Engineer: A strand lysine, with a charged tip and a long greasy stem, stands beside a hydrophobic helical patch on our target, an antibiotic biosynthesis monooxygenase from Alphaproteobacteria. The binder is an antibody Fv, numbered sequentially along each chain.

Target: MTTSRLAVTARFDIIPGKEAAFMKEMKKQAENSLSLEPDCHYFDICVDVDNPGRIILYELYEDAAAFEEHLASRHFAEFVETITPMITAKEIERWNRV

Starting design: VH: QVQLVQSGAEVKKPGSSVKVSCKASGGSFSIYYIHWVRQAPGQGLEWMGGILPFLNIIDYNQRFKGRVTITADESTSTAYMELSSLRSEDTAVYYCARTRGPFSLREPFEYWGQGTLVTVSS VL: DIVMTQTPLSLSVTPGQPASISCRSSQSLVNRKGNSLLHWYLQKPGQSPQLLIYFASNRYSGVPDRFSGSGSGTDFTLKISRVEAEDVGVYYCMQNAGSTPTFGQGTKLEIK

The two are predicted to dock like this:
């Protein structure tokens, strides 16, 4: 049986003045996911063309269980704790990649 | 110390809706699953659904066929469960519960609210 | 849904004597890390459920060491080495290995 991989999009709005600190932590999280999670296949960080305080992530996981393992990881918990005081908004969505 | 305090008992008519609140204190809110479990009089425990507020990931027991809506408000550390199209068999004590560990559906339910009695009668 | 079957459904025990409650699942509860996603709760009369044992065998903080859990896969046991009056209530096993968490029917423990 062929199953679709799970894509995740995340959008963050960053508190003005905290963009560099956020990006440092975001790059560390992307590197941790790609190196520590065998079933995290892609993790891209994009900045809005017109707004340096608006970040979009595209992440790709083997399946829903792989994303569950991502959420349960220590490095993700540390990331969330560190970046929460740097952001004003977030939106996370899950997609089946076709 | 983590505590979950639920809204008070309610008496409802068939066909109406009820919304139960669950306010968390004494710990982080957004990174833990909040689950809803009900218990009809003299009966066992039945899971209704759960929410991970930080990501707004919501899971429902399909048995309720869209009659349950679970939400959370991070600013007030409060989770909500709304059950619509009430029937007499929905008479139960409704509990909220928070998981032991963050971010995982696979953690046990560590902290429980006091329960909210919902009585459905005509 | 994974069906959880508890035996016995009712248990009457003389204080100081052991008690044993069985819980069987319709499917294996072992995750990829080798943990069994099976948890035990006690609901004392008039109270909310409280966690006793998690991941089949880990005793929750503050739970007396007379409580122990064992088993793996599909067959699980909760043991109380010496039942005390405060142990009265209904014991539930719960699995959260599947997409829908499910509970056993409950085992009512009473003192003779």
């Amino acid at each position: 049986m062929t199953t679709s991989r799970l894509a995740v999009t995340a959008r963050f709005d960053i508190i003005p003045g905290k963009e560099a600190a956020f990006m440092k932590e975001m790059k560390k999280q992307a590197e941790n996911s790609l190196s520590l999670e065998p079933d995290c296949h892609y993790f891209d960080i994009c900045v809005d063309v017109d707004n340096p305080g608006r970040i979009i992530l595209y992440e790709l996981y083997e399946d829903a269980a792989a994303f569950e393992e991502h959420l349960a990881s220590r490095h993700f918990a540390e990331f969330v704790e560190t970046i929460t005081p740097m952001i004003t908004a977030k939106e996370i969505e899950r997609w089946n990649r076709v | 110390q983590v505590q979950l305090v639920q809204s008070g008992a309610e008496v409802k008519k068939p066909g109406s809706s009820v919304k139960v609140s669950c306010k968390a204190s004494g710990g982080s809110f957004s990174i833990y699953y909040i689950h809803w479990v009900r218990q009809a009089p003299g009966q066992g425990l039945e899971w209704m659904g759960g929410i991970l507020p930080f990501l707004n990931i919501i899971d429902y027991n399909q048995r309720f066929k869209g009659r349950v809506t679970i939400t959370a408000d991070e600013s007030t550390s409060t989770a909500y469960m709304e059950l619509s199209s009430l029937r007499s068999e929905d008479t139960a004590v409704y509990y909220c519960a928070r998981t032991r560990g963050p971010f995982s559906l696979r953690e046990p339910f560590e902290y429980w609210g006091q329960g909210t009695l919902v009585t459905v009668s005509s | 849904d994974i069906v959880m079957t508890q035996t016995p459904l009712s248990l009457s025990v003389t204080p100081g004597q052991p008690a044993s409650i069985s819980c069987r699942s319709s499917q294996s509860l072992v995750n990829r890390k080798g943990n069994s996603l099976l948890h035990w709760y006690l609901q004392k009369p008039g109270q909310s459920p409280q966690l006793l044992i998690y991941f089949a065998s880990n005793r929750y903080s503050g739970v007396p060491d007379r409580f122990s859990g064992s088993g793996s896969g599909t067959d699980f046991t909760l043991k109380i080495s010496r039942v005390e009056a405060e142990d009265v209530g209904v014991y539930y096993c719960m699995q959260n290995a599947g997409s829908t968490p499910t509970f056993g029917q409950g085992t009512k423990l009473e003192i003779k």

How do they meet?

Analyst: Every structure here is computed and every binding outcome inferred from those structures, with nothing measured. That lysine, target Lys90, pairs with VH Glu74 and lies against VH Phe54. VH Leu55, Ile57 and Phe103 cover hydrophobic surface. VH Arg106 forms a salt bridge with target Glu68, and VL Arg32 pairs with target Asp39 and Glu69.

Engineer: Call our best design at any point the template. The first candidate changes VH Ile57 to Leu, VH Phe103 to Leu and VL Leu29 to Val. Ile57 touches target Phe67, Phe103 covers target Leu71, Phe76, Ala77 and Val80, and Leu29 has no lasting contact. Does this favour binding or disfavour it?

Analyst: Favours it, by prediction, so all three changes enter the template. VH Leu57 keeps target Phe67 and adds Arg94, VH Leu103 retains only target Phe76 and Ala77, and VL Val29 stays off the interface. The leucines may fit more comfortably, but no change can be credited separately.

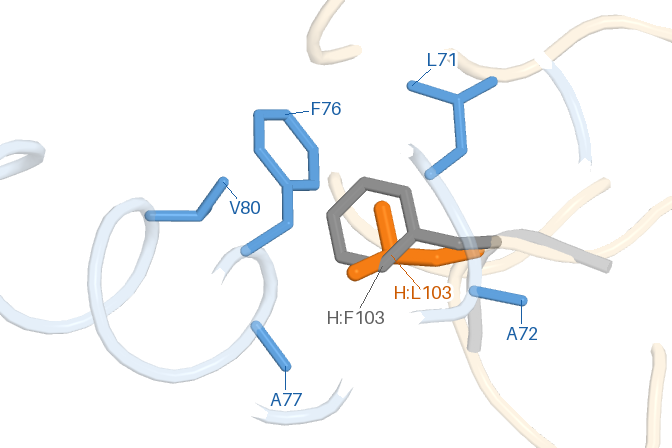
VH Phe103 (old side chain, gray) to Leu (new, orange), with target Leu71, Phe76, Ala77 and Val80 in blue. Only one of the repeated predictions is pictured each time, with dashes for its possible hydrogen bonds; some don't hold up in repeat predictions, and the text doesn't count them.

Engineer: VH Tyr33 grazes target Leu71. With Tyr33 to Arg, does the candidate bind more tightly than the template?

Analyst: No; predicted binding is weaker. VH Arg33 pairs with target Glu68, but VH Arg106 loses that bridge and VH Leu55 leaves target Leu71. The arginines probably compete, and new packing elsewhere on target Ala72, Thr84 and Ile92 does not compensate.

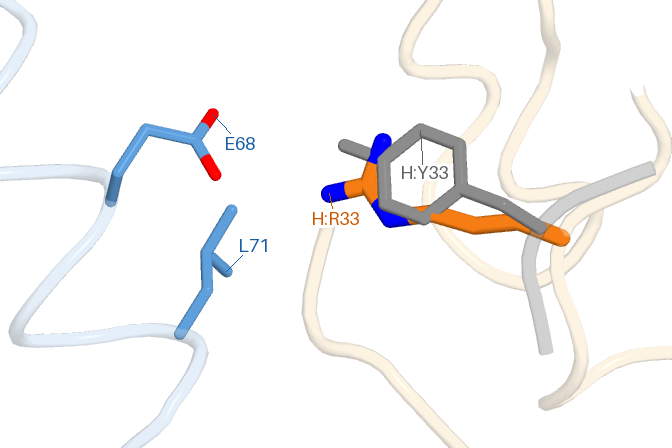
VH Tyr33 to Arg, with target Glu68 and Leu71.

Engineer: VH Leu103 rests on target Phe76 and Ala77. Does Leu103 to His improve binding?

Analyst: No, it makes modelled binding much worse. Histidine keeps those contacts and reaches target Leu71 and Val80, as the original phenylalanine does. Burying a polar ring against nonpolar side chains likely costs more than the extra contact returns.

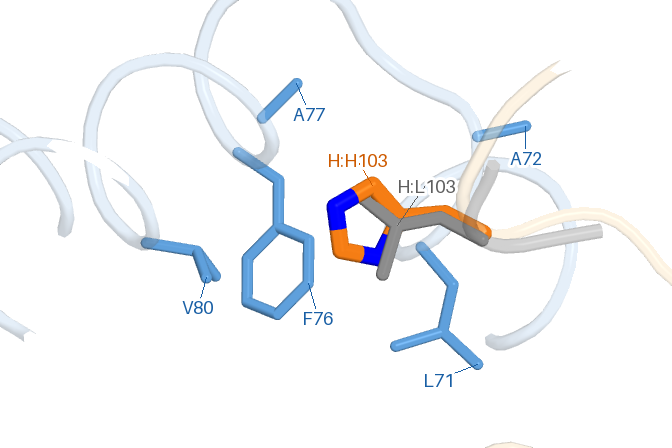
VH Leu103 to His, with target Leu71, Phe76, Ala77 and Val80.

Engineer: Does VH Tyr33 to Val, replacing the ring that brushes target Leu71, weaken or strengthen the association?

Analyst: It does neither in the predictions, so the template stands. Valine makes no stable contact, while VH Leu55 loses target Phe76 and VH Leu57 loses target Phe67. The tyrosine ring seems dispensable.

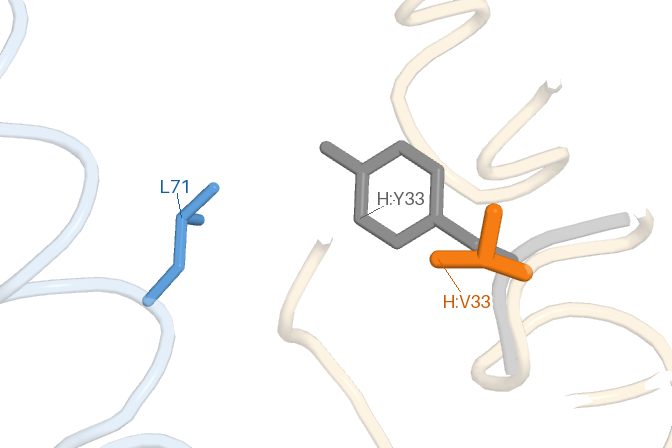
VH Tyr33 to Val, beside target Leu71.

Engineer: VH Phe54 lies against target Val80 and Lys90, with a backbone hydrogen bond to that lysine. Say we change Phe54 to Trp. Gain, loss, or no real change?

Analyst: No real change is predicted, and phenylalanine stays. Tryptophan extends the packing to target Phe12 and Ile83, but the hydrogen bond goes and VH Leu55 loses target Phe76. These effects may cancel.

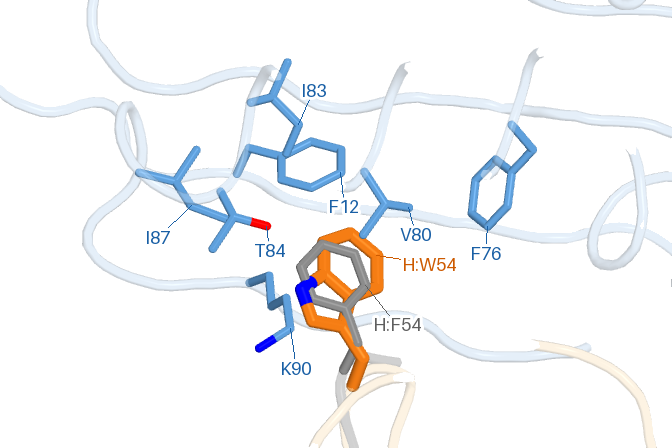
VH Phe54 to Trp, with target Phe12, Val80, Ile83 and Lys90.

Engineer: VH Leu55 nestles among target Leu71, Phe76 and Ile92. Does Leu55 to Arg favour binding or disfavour it?

Analyst: It strongly disfavours predicted binding, and the complex cannot be placed reliably. Those hydrophobic neighbours probably offer a buried charge nothing to replace the water it gives up.

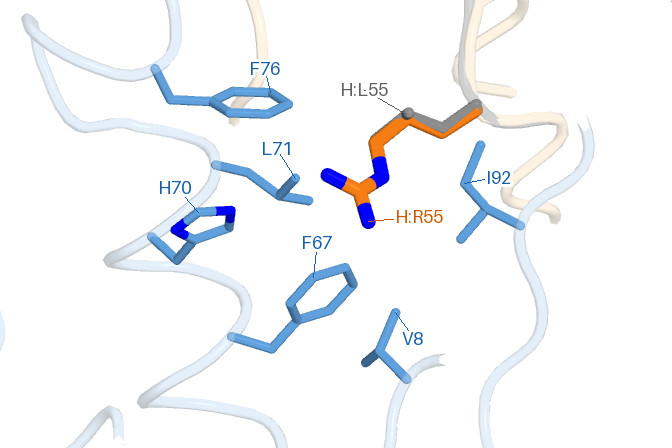
VH Leu55 to Arg, laid onto the template's pose, with target Phe67, Leu71, Phe76 and Ile92.

Engineer: Take VH Glu107 to Gly, VL Lys33 to Gly and VL Ser57 to Asp. None of the old residues holds a steady target contact. Does this candidate bind more tightly?

Analyst: No; computed binding is far weaker, with no dependable arrangement of the complex. Contacts do not explain it. The glycines might loosen CDR-H3 and CDR-L1, but their effects cannot be separated from the aspartate's.

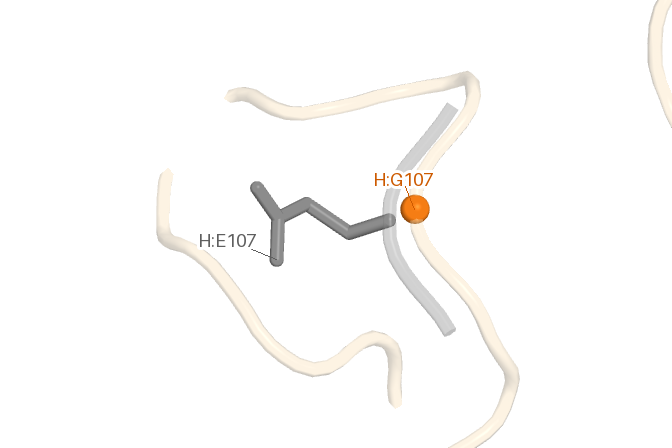
VH Glu107 to Gly, with no target residue near enough to draw.

Engineer: Does VH Leu55 to Gln, in that cluster of target Leu71, Phe76 and Ile92, improve binding?

Analyst: No, it makes predicted binding far worse, and the binder's placement is again uncertain. Glutamine is uncharged and near leucine's size, so together with arginine it suggests that polarity itself is the problem here.

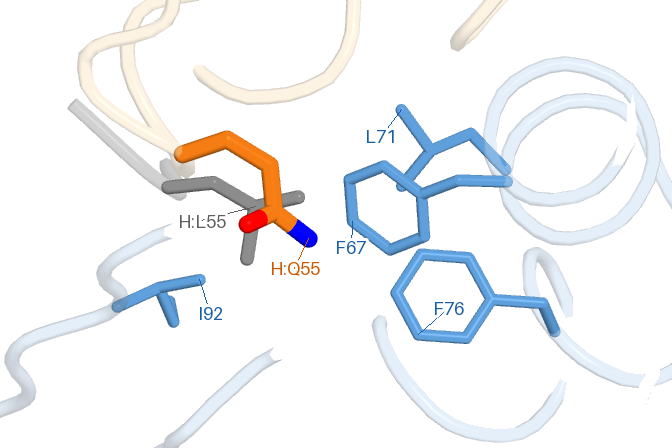
VH Leu55 to Gln, with target Phe67, Leu71, Phe76 and Ile92.

Engineer: VL Val30, in CDR-L1, has no persistent target contact. Does Val30 to Leu weaken or strengthen the association?

Analyst: Neither, as modelled, so valine remains. Leucine does not engage the target either, and a little extra bulk seems to be tolerated there.

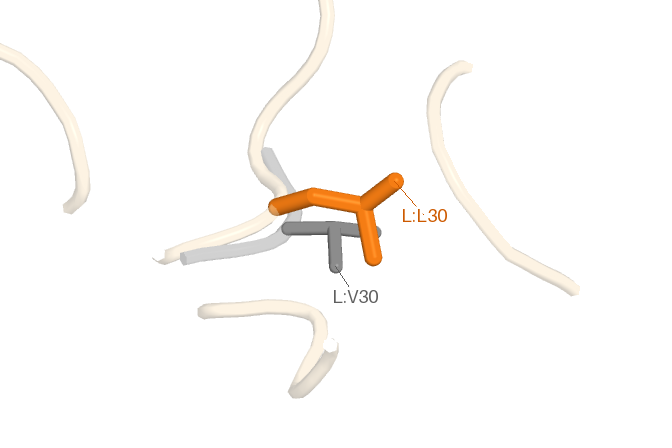
VL Val30 to Leu, with no target residue within drawing range.

Engineer: VH Ser104, in CDR-H3, just skims target Ala72. Say we change Ser104 to Asn. Gain, loss, or no real change?

Analyst: A predicted gain, and it joins the template. Asparagine settles against target Ala72, although VH Leu55 loses target Phe76. Its slightly longer side chain probably closes a gap while remaining compatible with water.

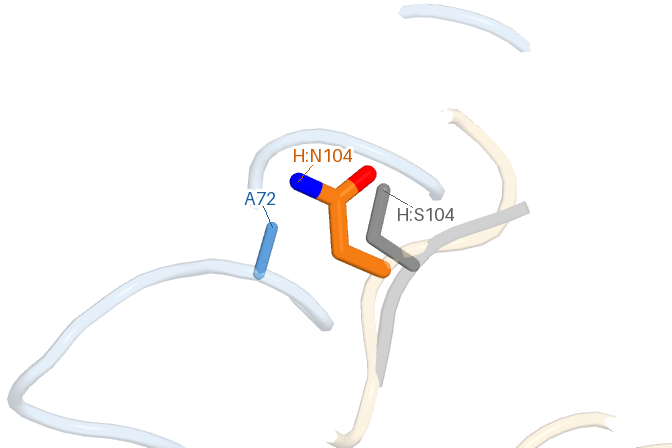
VH Ser104 to Asn, beside target Ala72.

Engineer: VH Phe54 still leans on target Val80 and Lys90. Does Phe54 to Asp favour binding or disfavour it?

Analyst: Disfavours it heavily, by prediction. Aspartate forms a salt bridge with target Lys90, but the packing and backbone hydrogen bond disappear, and VH Glu74 loses its own bridge to that lysine. VL Arg32 gains one with target Asp63. The candidate apparently sacrifices hydrophobic contact merely to give the lysine a different partner.

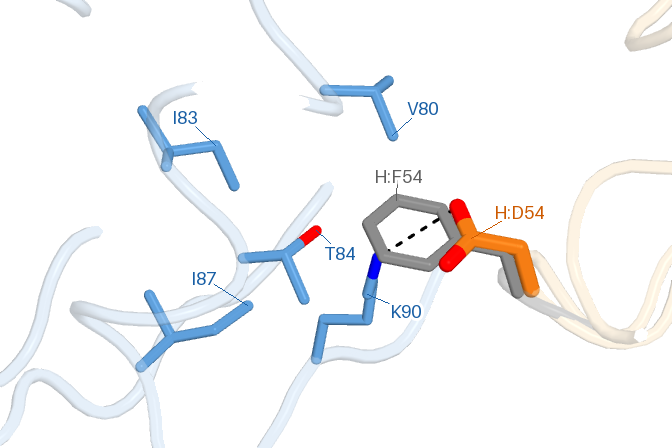
VH Phe54 to Asp, with target Val80, Ile83, Thr84 and Lys90.

Engineer: VL Ser99, in CDR-L3, has no regular partner on the target. With Ser99 to Asp, does the candidate bind more tightly?

Analyst: No, expected binding is essentially unchanged, and serine stays. Aspartate finds no partner either, so its charge probably remains in solvent.

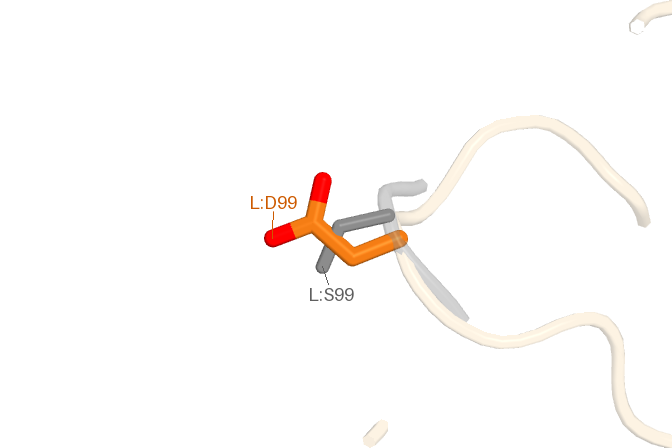
VL Ser99 to Asp, with no target residue close enough to show.

Engineer: Now VH Tyr33 to Phe, Phe54 to Met and Arg106 to Tyr. On the target, the tyrosine grazes Leu71, the phenylalanine holds Val80 and Lys90, and the arginine pairs with Glu68. Does the combination improve binding?

Analyst: No, it makes computed binding much worse, leaving no trustworthy pose to inspect. Removing both an aromatic anchor and a bridging charge is a plausible cause, though each change's share is unknown.

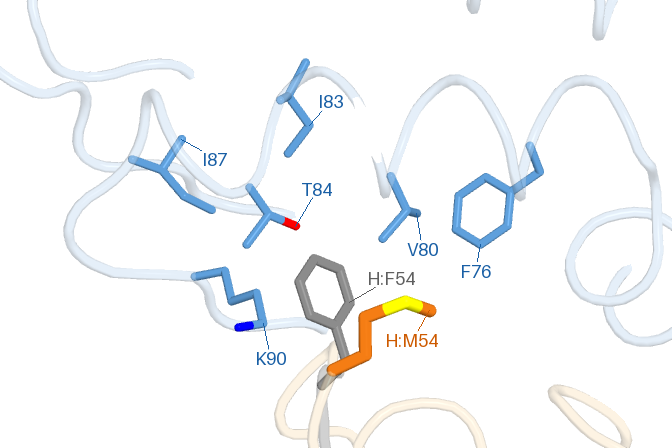
VH Phe54 to Met, with target Phe76, Val80, Ile83 and Lys90.

Engineer: VL Pro101, in CDR-L3, makes no sustained contact with the target. Does Pro101 to Phe weaken or strengthen the association?

Analyst: Strengthens it in the predictions, and the template takes it on. Phenylalanine makes no sustained contact either, so the interface offers no direct explanation. It might support neighbouring loops or the pairing of VH with VL.

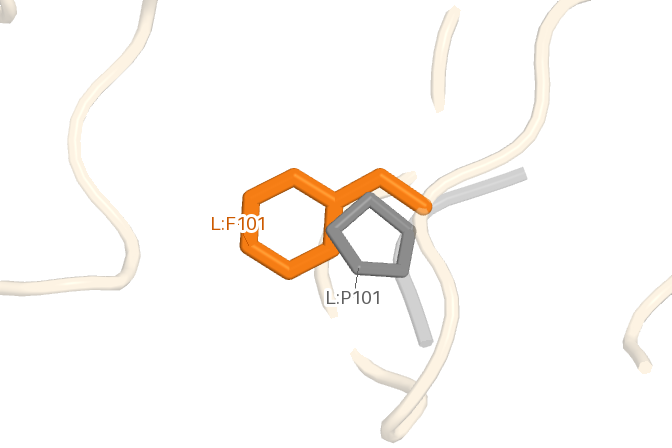
VL Pro101 to Phe, with no target residue near enough to appear.

Engineer: VH Asn104 sits against target Ala72. Say we change Asn104 to Met. Gain, loss, or no real change?

Analyst: A large predicted loss. Methionine still touches target Ala72, so that contact alone cannot account for the difference. Perhaps this spot suits a compact polar amide better than a long, flexible, nonpolar chain.

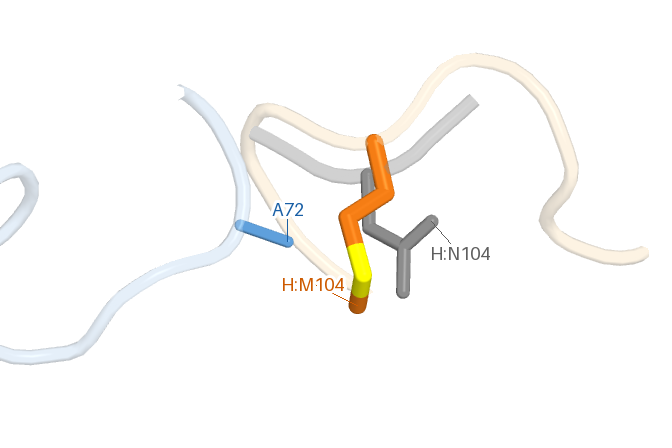
VH Asn104 to Met, beside target Ala72.

Engineer: Consider VH Tyr33 to Ser, Leu55 to Phe and Asp59 to Arg. On the target, the tyrosine brushes Leu71, the leucine contacts Leu71 and Ile92, and the aspartate only just reaches Arg94. Does this favour binding or disfavour it?

Analyst: Disfavours it sharply, as modelled. VH Ser33 has no stable contact, VH Phe55 spreads over target Phe67, Leu71, Phe76 and Ile92, and VH Arg59 pairs with target Glu68. VH Phe54 gains target Ile92, but VH Leu57 loses target Phe67 and Ile92, and VH Ile58 loses its backbone hydrogen bond to target Arg94. The larger ring may lever CDR-H2 off the strand, although the other changes could be responsible.

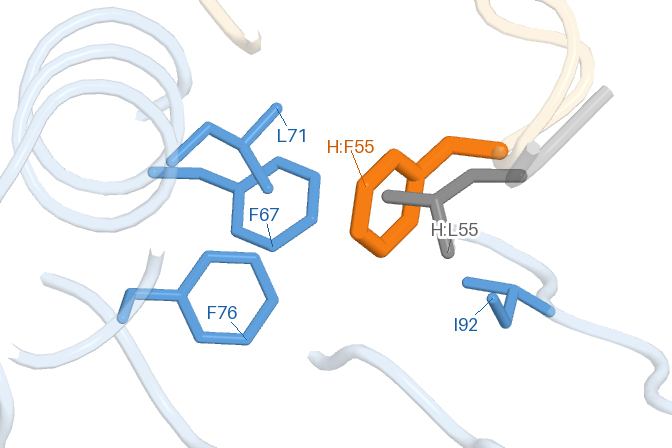
VH Leu55 to Phe, with target Phe67, Leu71, Phe76 and Ile92.

Engineer: What about VH Asn104 to Asp, Leu105 to Gln and Arg106 to His? The asparagine meets target Ala72, while the leucine skims target Glu68 and the arginine bridges to it. Does this candidate bind more tightly?

Analyst: No; predicted binding is much weaker. VH Asp104 keeps target Ala72, VH Gln105 lies against target Glu68, and both Gln105 and VH His106 hydrogen-bond to that glutamate. The salt bridge is gone, however, and together the changes make the loop more negative beside an acidic residue, which probably hurts.

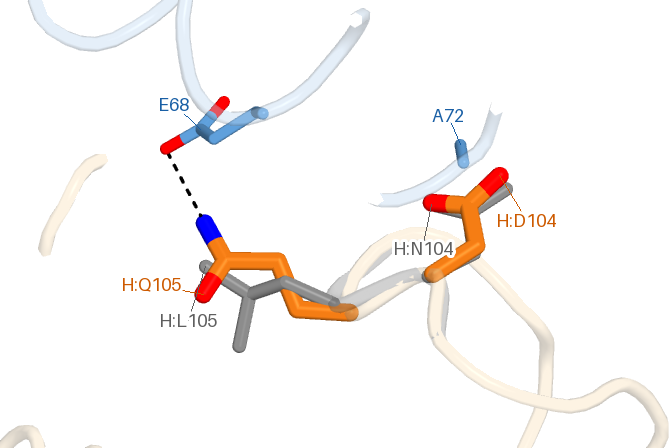
VH Asn104 to Asp and Leu105 to Gln, with target Glu68 and Ala72.

Engineer: Does VH Phe54 to Leu, replacing the ring against target Val80 and Lys90, improve binding?

Analyst: No, it makes modelled binding worse. Leucine preserves both partners and the backbone hydrogen bond, which may be why it suffers less than aspartate. Since tryptophan is tolerated, a broad aromatic face seems to cover this surface best.

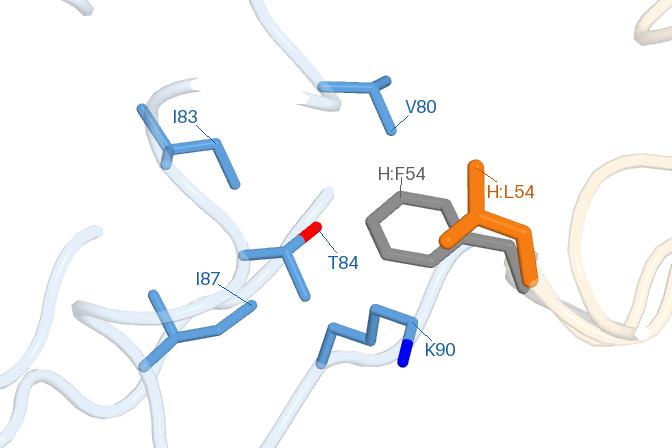
VH Phe54 to Leu, with target Val80, Ile83, Thr84 and Lys90.

Engineer: Which design comes out best overall?

Analyst: The one carrying VH Ile57 to Leu, Phe103 to Leu and Ser104 to Asn, with VL Leu29 to Val and Pro101 to Phe. It is predicted to bind far better than the start, and its interface is modelled with confidence.

Final design: VH: QVQLVQSGAEVKKPGSSVKVSCKASGGSFSIYYIHWVRQAPGQGLEWMGGILPFLNLIDYNQRFKGRVTITADESTSTAYMELSSLRSEDTAVYYCARTRGPLNLREPFEYWGQGTLVTVSS VL: DIVMTQTPLSLSVTPGQPASISCRSSQSVVNRKGNSLLHWYLQKPGQSPQLLIYFASNRYSGVPDRFSGSGSGTDFTLKISRVEAEDVGVYYCMQNAGSTFTFGQGTKLEIK

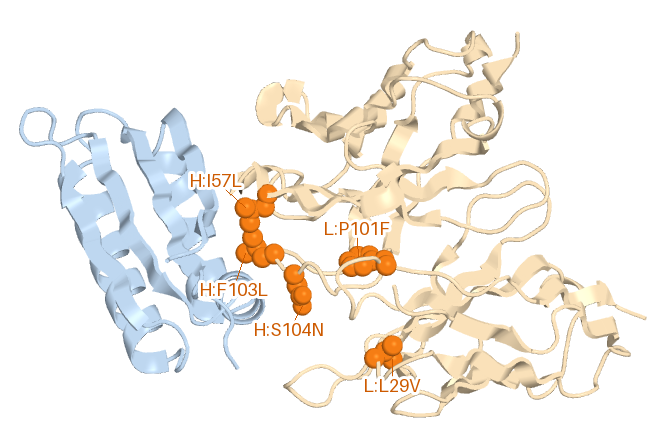
The whole final complex, with the target pale blue, the binder pale orange and side chains that differ from the start as orange spheres.

Engineer: So what does this target want from a binder?

Analyst: The predictions favour a hydrophobic CDR-H2: an aromatic ring at VH 54 against target Val80 and Lys90, leucine at VH 55 against target Leu71 and Ile92, and an aliphatic residue at VH 57 over target Phe67, Ile92 and Arg94. Backbone hydrogen bonds tie VH Phe54 to target Lys90 and VH Ile58 to target Arg94. In CDR-H3 they favour nonpolar VH Leu103 on target Phe76 and Ala77, and compact VH Asn104 on target Ala72. VL Phe101 appears to help indirectly.

Salt bridges surround this core, joining VH Glu74 to target Lys90, VH Arg106 to target Glu68 and VL Arg32 to target Asp63, while VL Lys33 rests against target Glu69. The predictions disfavour polar side chains at VH 54, 55 and 103, methionine at VH 104, and new charges that merely take over an existing bridge. Touching more of the target is not enough: each side chain needs to suit the chemistry of the surface it covers.